The starting design is a 73-residue minibinder that rests two helices and the loop between them on a largely helical face of its target, an HPt domain-containing protein from Photobacterium. All structures and binding effects described here are computed, and none has been measured.

Target sequence: MINYAAFSESMDNDEDMMSMIVELYSAEHGDDVARIKELYANNDMETLFQTVHSLKGVLLTLCEEQATMQLEAIEVLCKNGNKPAAPMIDQVLVEIEKVNQQVTTLPIAN

Starting binder sequence: GKKYRIEIIARDKDGKTSPVELTPEEQRGFARIAAVNPDLDAAKDVIAQVYNRYLAEPEERDAKPDVTITELN

On the binder's first helix, F30 lies against target M17, I33 against target I21 and T61, and V36 against target S10 and T61. Binder R32 leans on target M11 and D12 and forms salt bridges with the target's loop aspartates, D12 and D14. In the binder's connecting loop, N37 hydrogen-bonds to target T61 and P38 touches target L60.

On the binder's second helix, D45 and Q49 hydrogen-bond to target S54, V46 covers target G57 and V58, and Q49 and R53 meet target L24. Binder R53 also pairs with target E28, while binder Y54 lies against target M20 and E23, hydrogen-bonding to E23 and to the backbone of M20. Every replacement below is made in the binder, and each trial is built on and compared with the incumbent, the best design up to that point.

Trial 1, F30D+N37L+Q49I, is strongly disfavored by the calculation. The variant cannot be placed reliably on the target, so only the old contacts offer clues. A charge replaces the ring beside target M17, and two aliphatic side chains replace the amides that hydrogen-bond to target T61 and S54. Any of these could contribute.

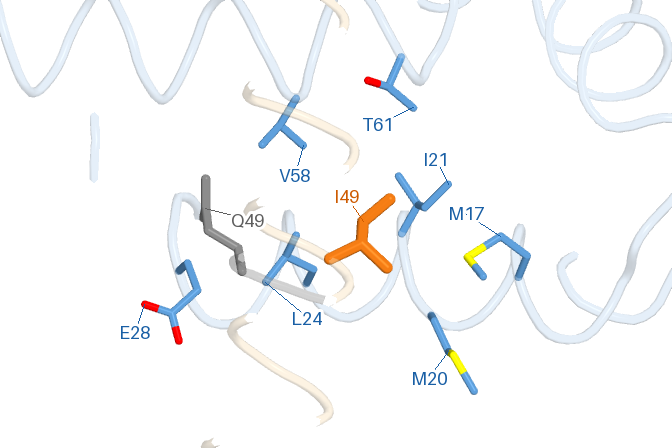
Q49I near target L24, E28 and V58, with the variant laid onto the earlier design's pose; in close-ups the old side chain is gray, the new one orange and target residues blue. Each close-up shows one of several predicted models, with close polar atoms joined by dashes; the text goes by what most predictions agree on, which may be fewer bonds.

In trial 2, E25L is expected to reduce affinity. Neither side chain at this first-helix position keeps a steady contact with the target, but binder F30 loses its packing against target M17. The effect may therefore be indirect, perhaps a shift in how the helix sits.

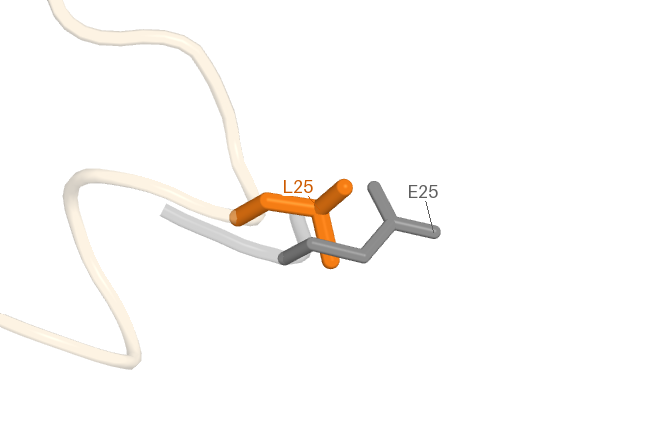
E25L, with no target residue close enough to be drawn.

Trial 3 makes R32K+V36W+Q49R and leaves predicted affinity about the same. Binder K32 keeps the salt bridge to target D12 but not D14, and W36 trades target T61 for a hydrogen bond to the backbone of target S10. Binder R49 adds a salt bridge to target E28 and a hydrogen bond to target H29, while binder D45 loses its bond to target S54. Gains and losses may offset each other, and the starting design remains the incumbent.

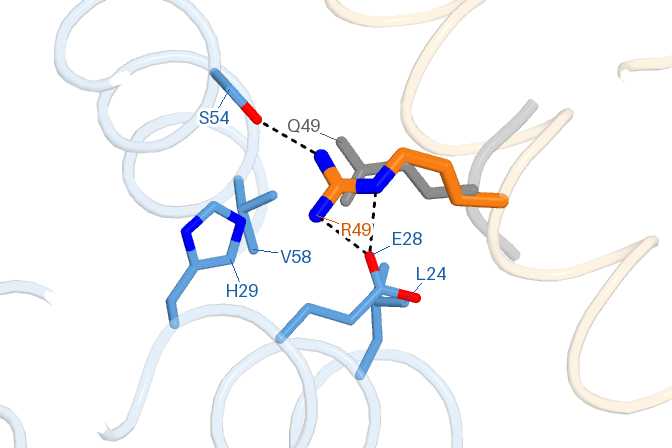
Q49R with target L24, E28, H29 and S54.

Y54H, in trial 4, is favored by the calculation and is carried forward. The smaller ring on the second helix still lies against target M20 and E23 and bonds to the M20 backbone, though no longer to E23. Binder V50 now reaches target M20, and binder R53 loses its salt bridge to target E28. Closer nonpolar packing around the methionine may outweigh the lost polar contacts.

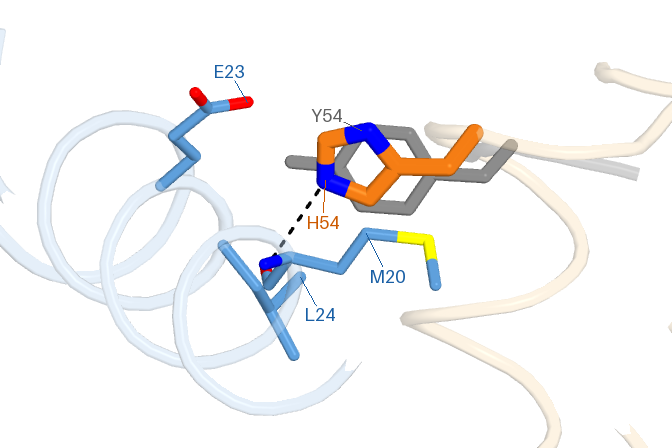
Y54H with target M20, E23 and L24.

For R32E, in trial 5, the expected result is reduced affinity. The glutamate touches target S10 and M11, but the salt bridges to target D12 and D14 disappear, as does the bond from binder D45 to target S54. Reversing the charge beside an acidic loop probably turns attraction into repulsion.

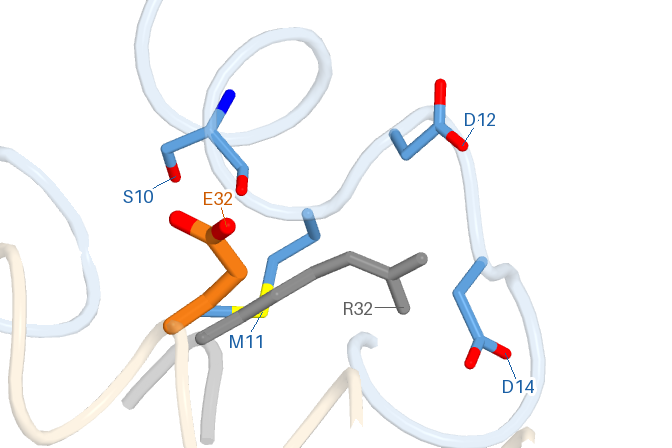
R32E with target S10, M11, D12 and D14.

Trial 6 combines R32G+D45E+R53P, which the calculation strongly disfavors. No dependable bound arrangement emerges. Glycine removes the side chain that pairs with the target's aspartates, and glutamate lengthens the one bonded to target S54. Proline, which lacks the backbone hydrogen used in helical bonding, may distort the second helix where it meets target L24 and A27. The individual costs cannot be separated.

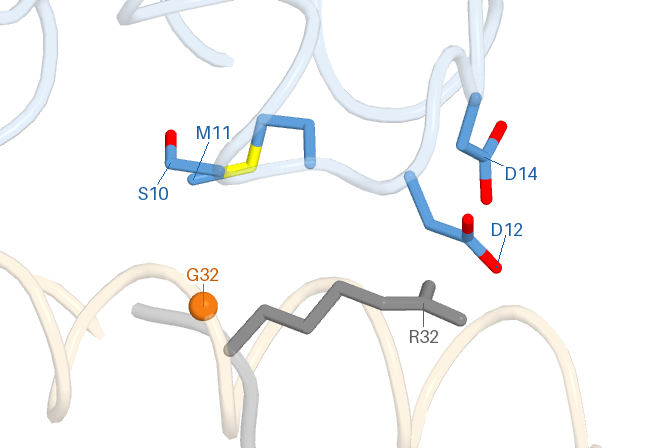
R32G beside target S10, M11, D12 and D14.

With E26R+A42P+R53K, trial 7 is neither favored nor disfavored, and the incumbent stays. Binder position 26 only grazes target M17 with either charge, and position 42 exchanges a faint contact with target G57 for one with target H53. Binder K53 lies along target L24 and A27 as the arginine does, consistent with both offering a long aliphatic stem.

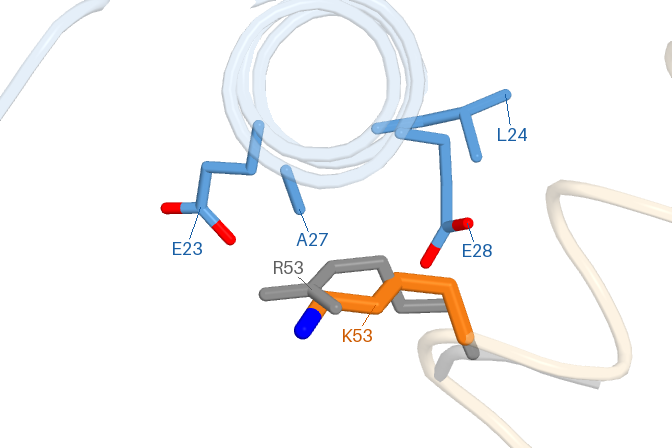
R53K with target E23, L24, A27 and E28.

Trial 8, F30L+V46F+R53M, is expected to reduce affinity sharply, and the binder's position becomes uncertain. In the incumbent, binder V46 fits against target G57, V58 and T61, where a phenyl ring may be too bulky. Losing the aromatic ring beside target M17, or the arginine over target L24 and A27, could also matter.

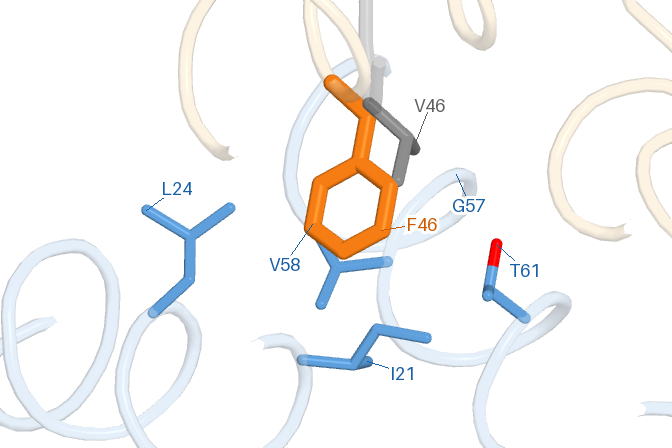
V46F with target L24, G57, V58 and T61.

In trial 9, E26Q is expected to enhance affinity, and it joins Y54H in the incumbent. Both side chains merely brush target M17, and binder D45 loses its hydrogen bond to target S54, so the contacts do not explain the gain. Removing a negative charge may suit this acidic target, although E26R brings no net benefit within the combination of trial 7.

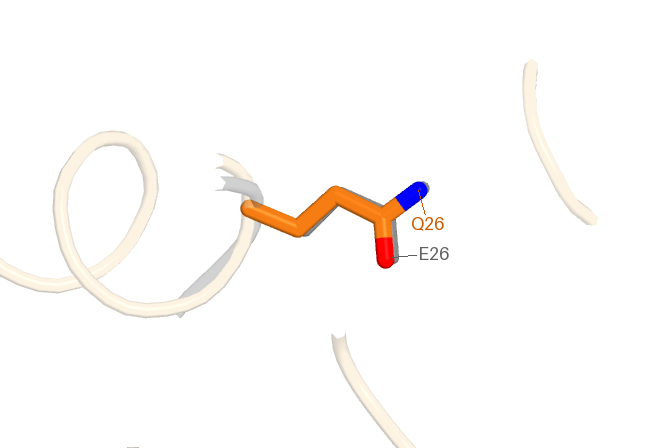
E26Q, with no target residue near enough to appear.

I33T+Q49V+H54V, in trial 10, is heavily disfavored by the calculation, which settles on no reliable complex. Threonine puts a smaller, more polar group where binder I33 meets target I21 and T61. The valines shorten the side chains that reach target L24, M20 and E23. Poorer packing across both binder helices is plausible, but no single replacement can be blamed.

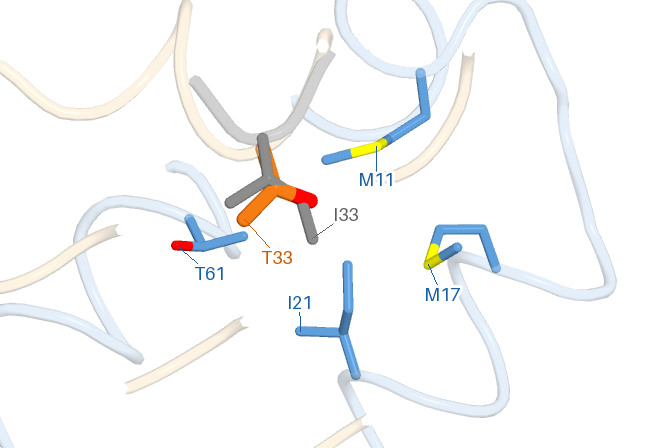
I33T with target M11, M17, I21 and T61.

Trial 11 makes the reversal H54Y, and the calculation disfavors it. The tyrosine still touches target M20, but gives up packing against target E23 and bonds to the backbone of target L24 instead of M20. Binder R53 regains its salt bridge with target E28, which apparently does not compensate. As in trial 4, histidine is preferred when nothing else changes.

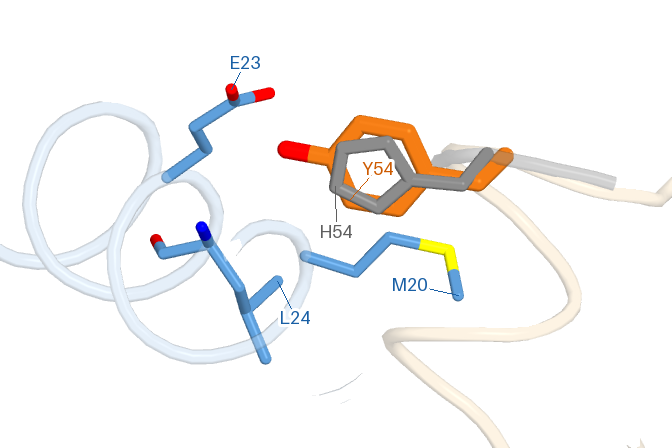
H54Y beside target M20, E23 and L24.

R32Q, the replacement in trial 12, is expected to reduce affinity. Glutamine keeps the contact with target M11 but loses the packing against target D12 and the salt bridges to target D12 and D14. Read with trial 5, this suggests that the positive charge itself is useful here, since even a neutral polar side chain falls short.

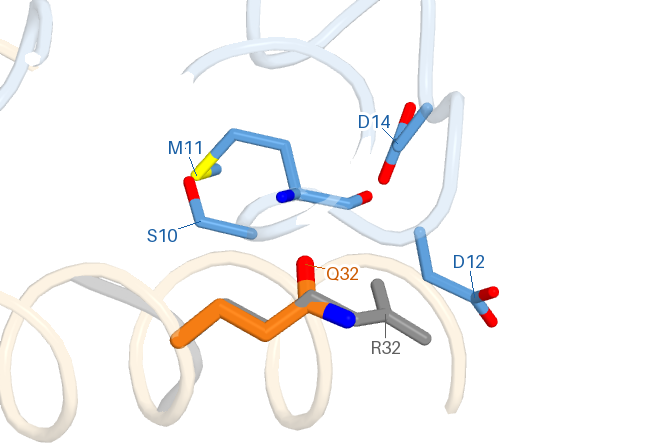
R32Q with target S10, M11, D12 and D14.

Trial 13, R32K+D45I+V50F, leaves predicted affinity essentially unchanged and is not carried forward. Binder K32 pairs with target D12 but not D14, I45 rests on target S54, and F50 extends from target M20 to M17 and I21. Binder D39 gains a salt bridge with target K56. Against this, binder F30 loses target M17, and the N37 hydrogen bond and V46 packing at target T61 both disappear. The interface seems to be rearranged without net benefit.

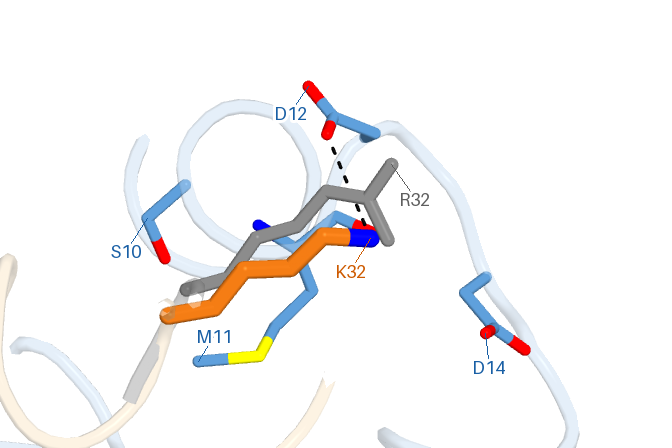
R32K beside target S10, M11, D12 and D14.

In trial 14, F30A+I33Q+N37D is expected to reduce affinity greatly. No trustworthy placement is found. Alanine and glutamine withdraw nonpolar surface from target M17 and I21, while aspartate puts a charge in place of the amide bonded to target T61. Together they probably undermine the hold of the first helix and the adjoining loop.

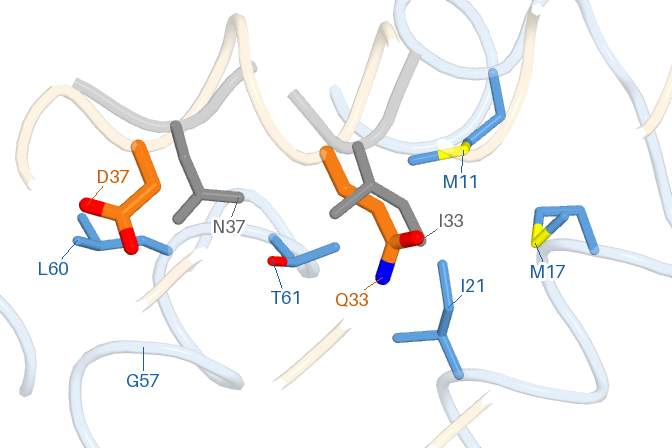
I33Q and N37D with target M17, I21, L60 and T61.

Trial 15 combines N52Q+H54Y+K64V, which the calculation favors, and all three enter the incumbent. Binder Y54 lies against target M20, E23 and L24 and bonds to the backbones of the latter two, in place of the histidine's bond to M20. Binder I33 gains target M11, and binder R53 leaves target L24 and A27 to pair with target E28. Binder positions 52, in the second helix, and 64, in a loop, make no lasting target contact before or after. Because H54Y alone is disfavored on the same incumbent, the gain appears to need one or both of the other replacements, perhaps through an effect on the binder's own shape.

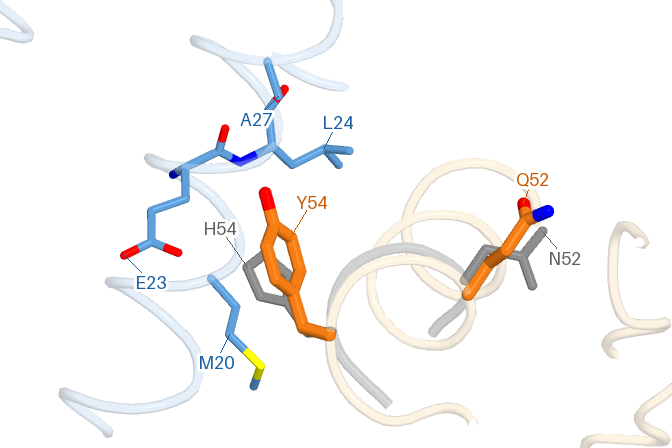
H54Y and N52Q with target M20, E23, L24 and A27.

V46L, in trial 16, is disfavored by the calculation. Leucine touches target L24 and T61 instead of the valine's partner, target V58, and binder I33 loses target M11. The longer side chain may fit this spot poorly enough to disturb the neighboring helix, even though it remains nonpolar.

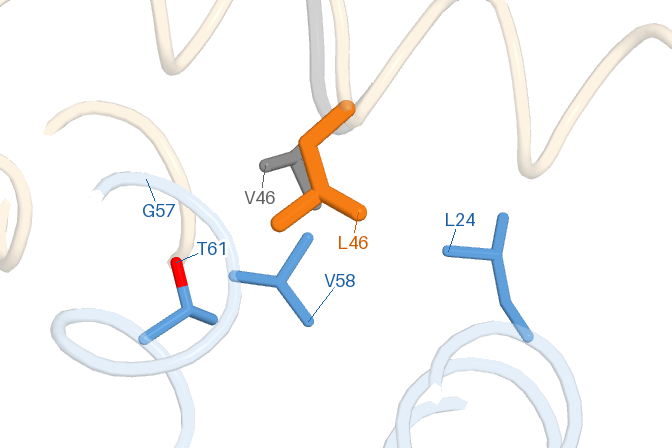
V46L with target L24, G57, V58 and T61.

For F30Y, in trial 17, a large reduction in affinity is expected. The ring still lies against target M17, while binder I33 loses target M11. That loss accompanies a smaller penalty in trial 16, so the contacts do not account for the size of this one. The added hydroxyl may be costly to bury in nonpolar surroundings.

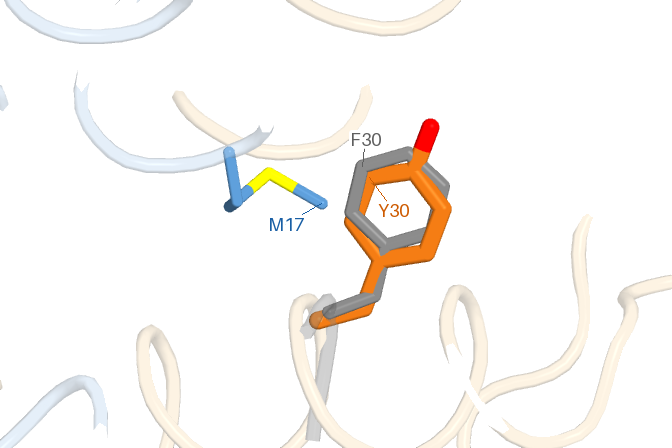
F30Y beside target M17.

Trial 18, G29N+V36I+V46L, is strongly disfavored by the calculation. Where binder G29 only skims target M11, D14 and M17, asparagine presses against them and hydrogen-bonds to D14. Binder I36 keeps the valine's partners, and L46 again leaves target V58 for L24 and T61. Binder I33 loses target M11 and M17, Q49 loses target L24, and binder E25 comes close to the like-charged target D14. The penalty exceeds that of V46L alone, suggesting that added bulk on the first helix displaces useful packing.

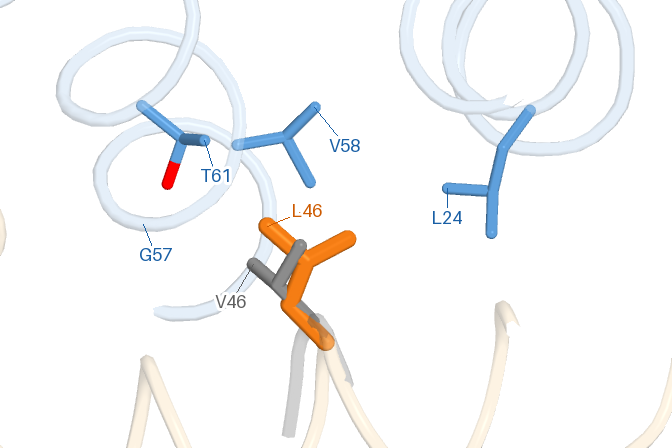
V46L among target L24, G57, V58 and T61.

With G29H+R32W+V46S, trial 19 is expected to reduce affinity severely, and the bound geometry is left unresolved. Histidine adds bulk near target M11, D14 and M17, tryptophan cannot form the salt bridge to target D12, and serine offers little nonpolar surface to target V58. Each is a plausible liability, but none is isolated.

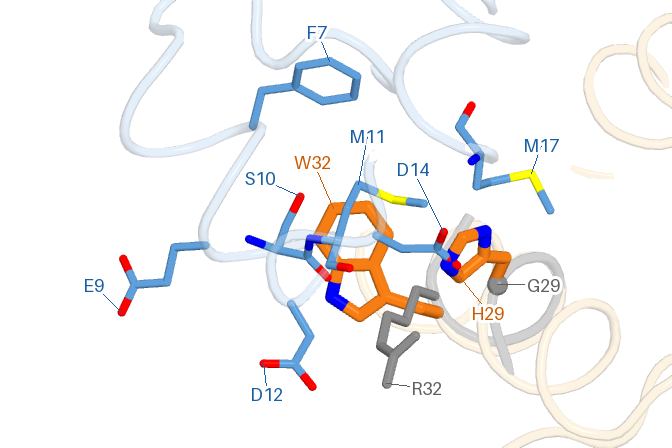
R32W and G29H near target M11, D12, D14 and M17, with the variant laid onto the earlier design's pose.

The best design overall comes from trial 15. It differs from the start by E26Q+N52Q+K64V, position 54 having returned to tyrosine. The calculation strongly favors it over the starting design and models its interface with confidence.

Final binder sequence: GKKYRIEIIARDKDGKTSPVELTPEQQRGFARIAAVNPDLDAAKDVIAQVYQRYLAEPEERDAVPDVTITELN

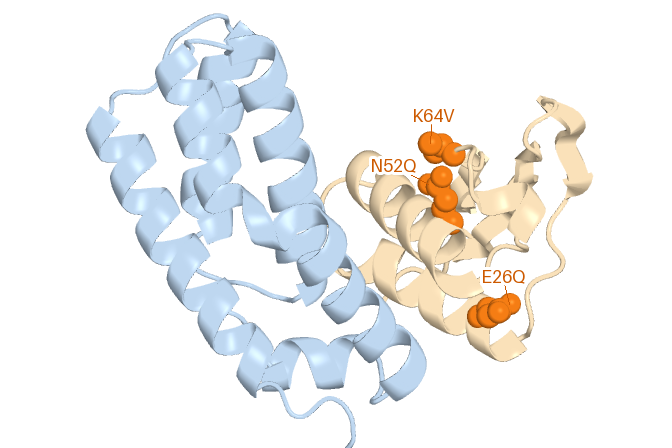
The whole final complex, with the target pale blue, the binder pale orange and the side chains that differ from the start as orange spheres.

Against this target, the predictions favor closely fitted nonpolar packing bordered by polar contacts. Binder F30 covers target M17, I33 spans target M11, M17, I21 and T61, a compact V46 meets target V58, and V50 and L55 rest on target M20. Binder V36, N37 and P38 hold the region around target S10, L60 and T61, while Q49 meets target L24 and R53 pairs with target E28, although none of these is tested alone. Binder position 32 is best positively charged, facing target D12. Position 54 suits a ring that can pack against target M20 and hydrogen-bond to the nearby backbone, with histidine favored in the single comparisons and tyrosine favored in the company of Q52 and V64. At the binder's periphery, glutamine is preferred to glutamate at position 26.

The predictions argue against glutamate or glutamine at binder position 32, tyrosine at 30, and leucine at 25 or 46. Evidence from combined replacements also cautions against bulk at 29, polar side chains at 33 and proline at 53. Additional contacts bring no predicted benefit in the trials where they come at the expense of the first helix's packing against the target's methionines.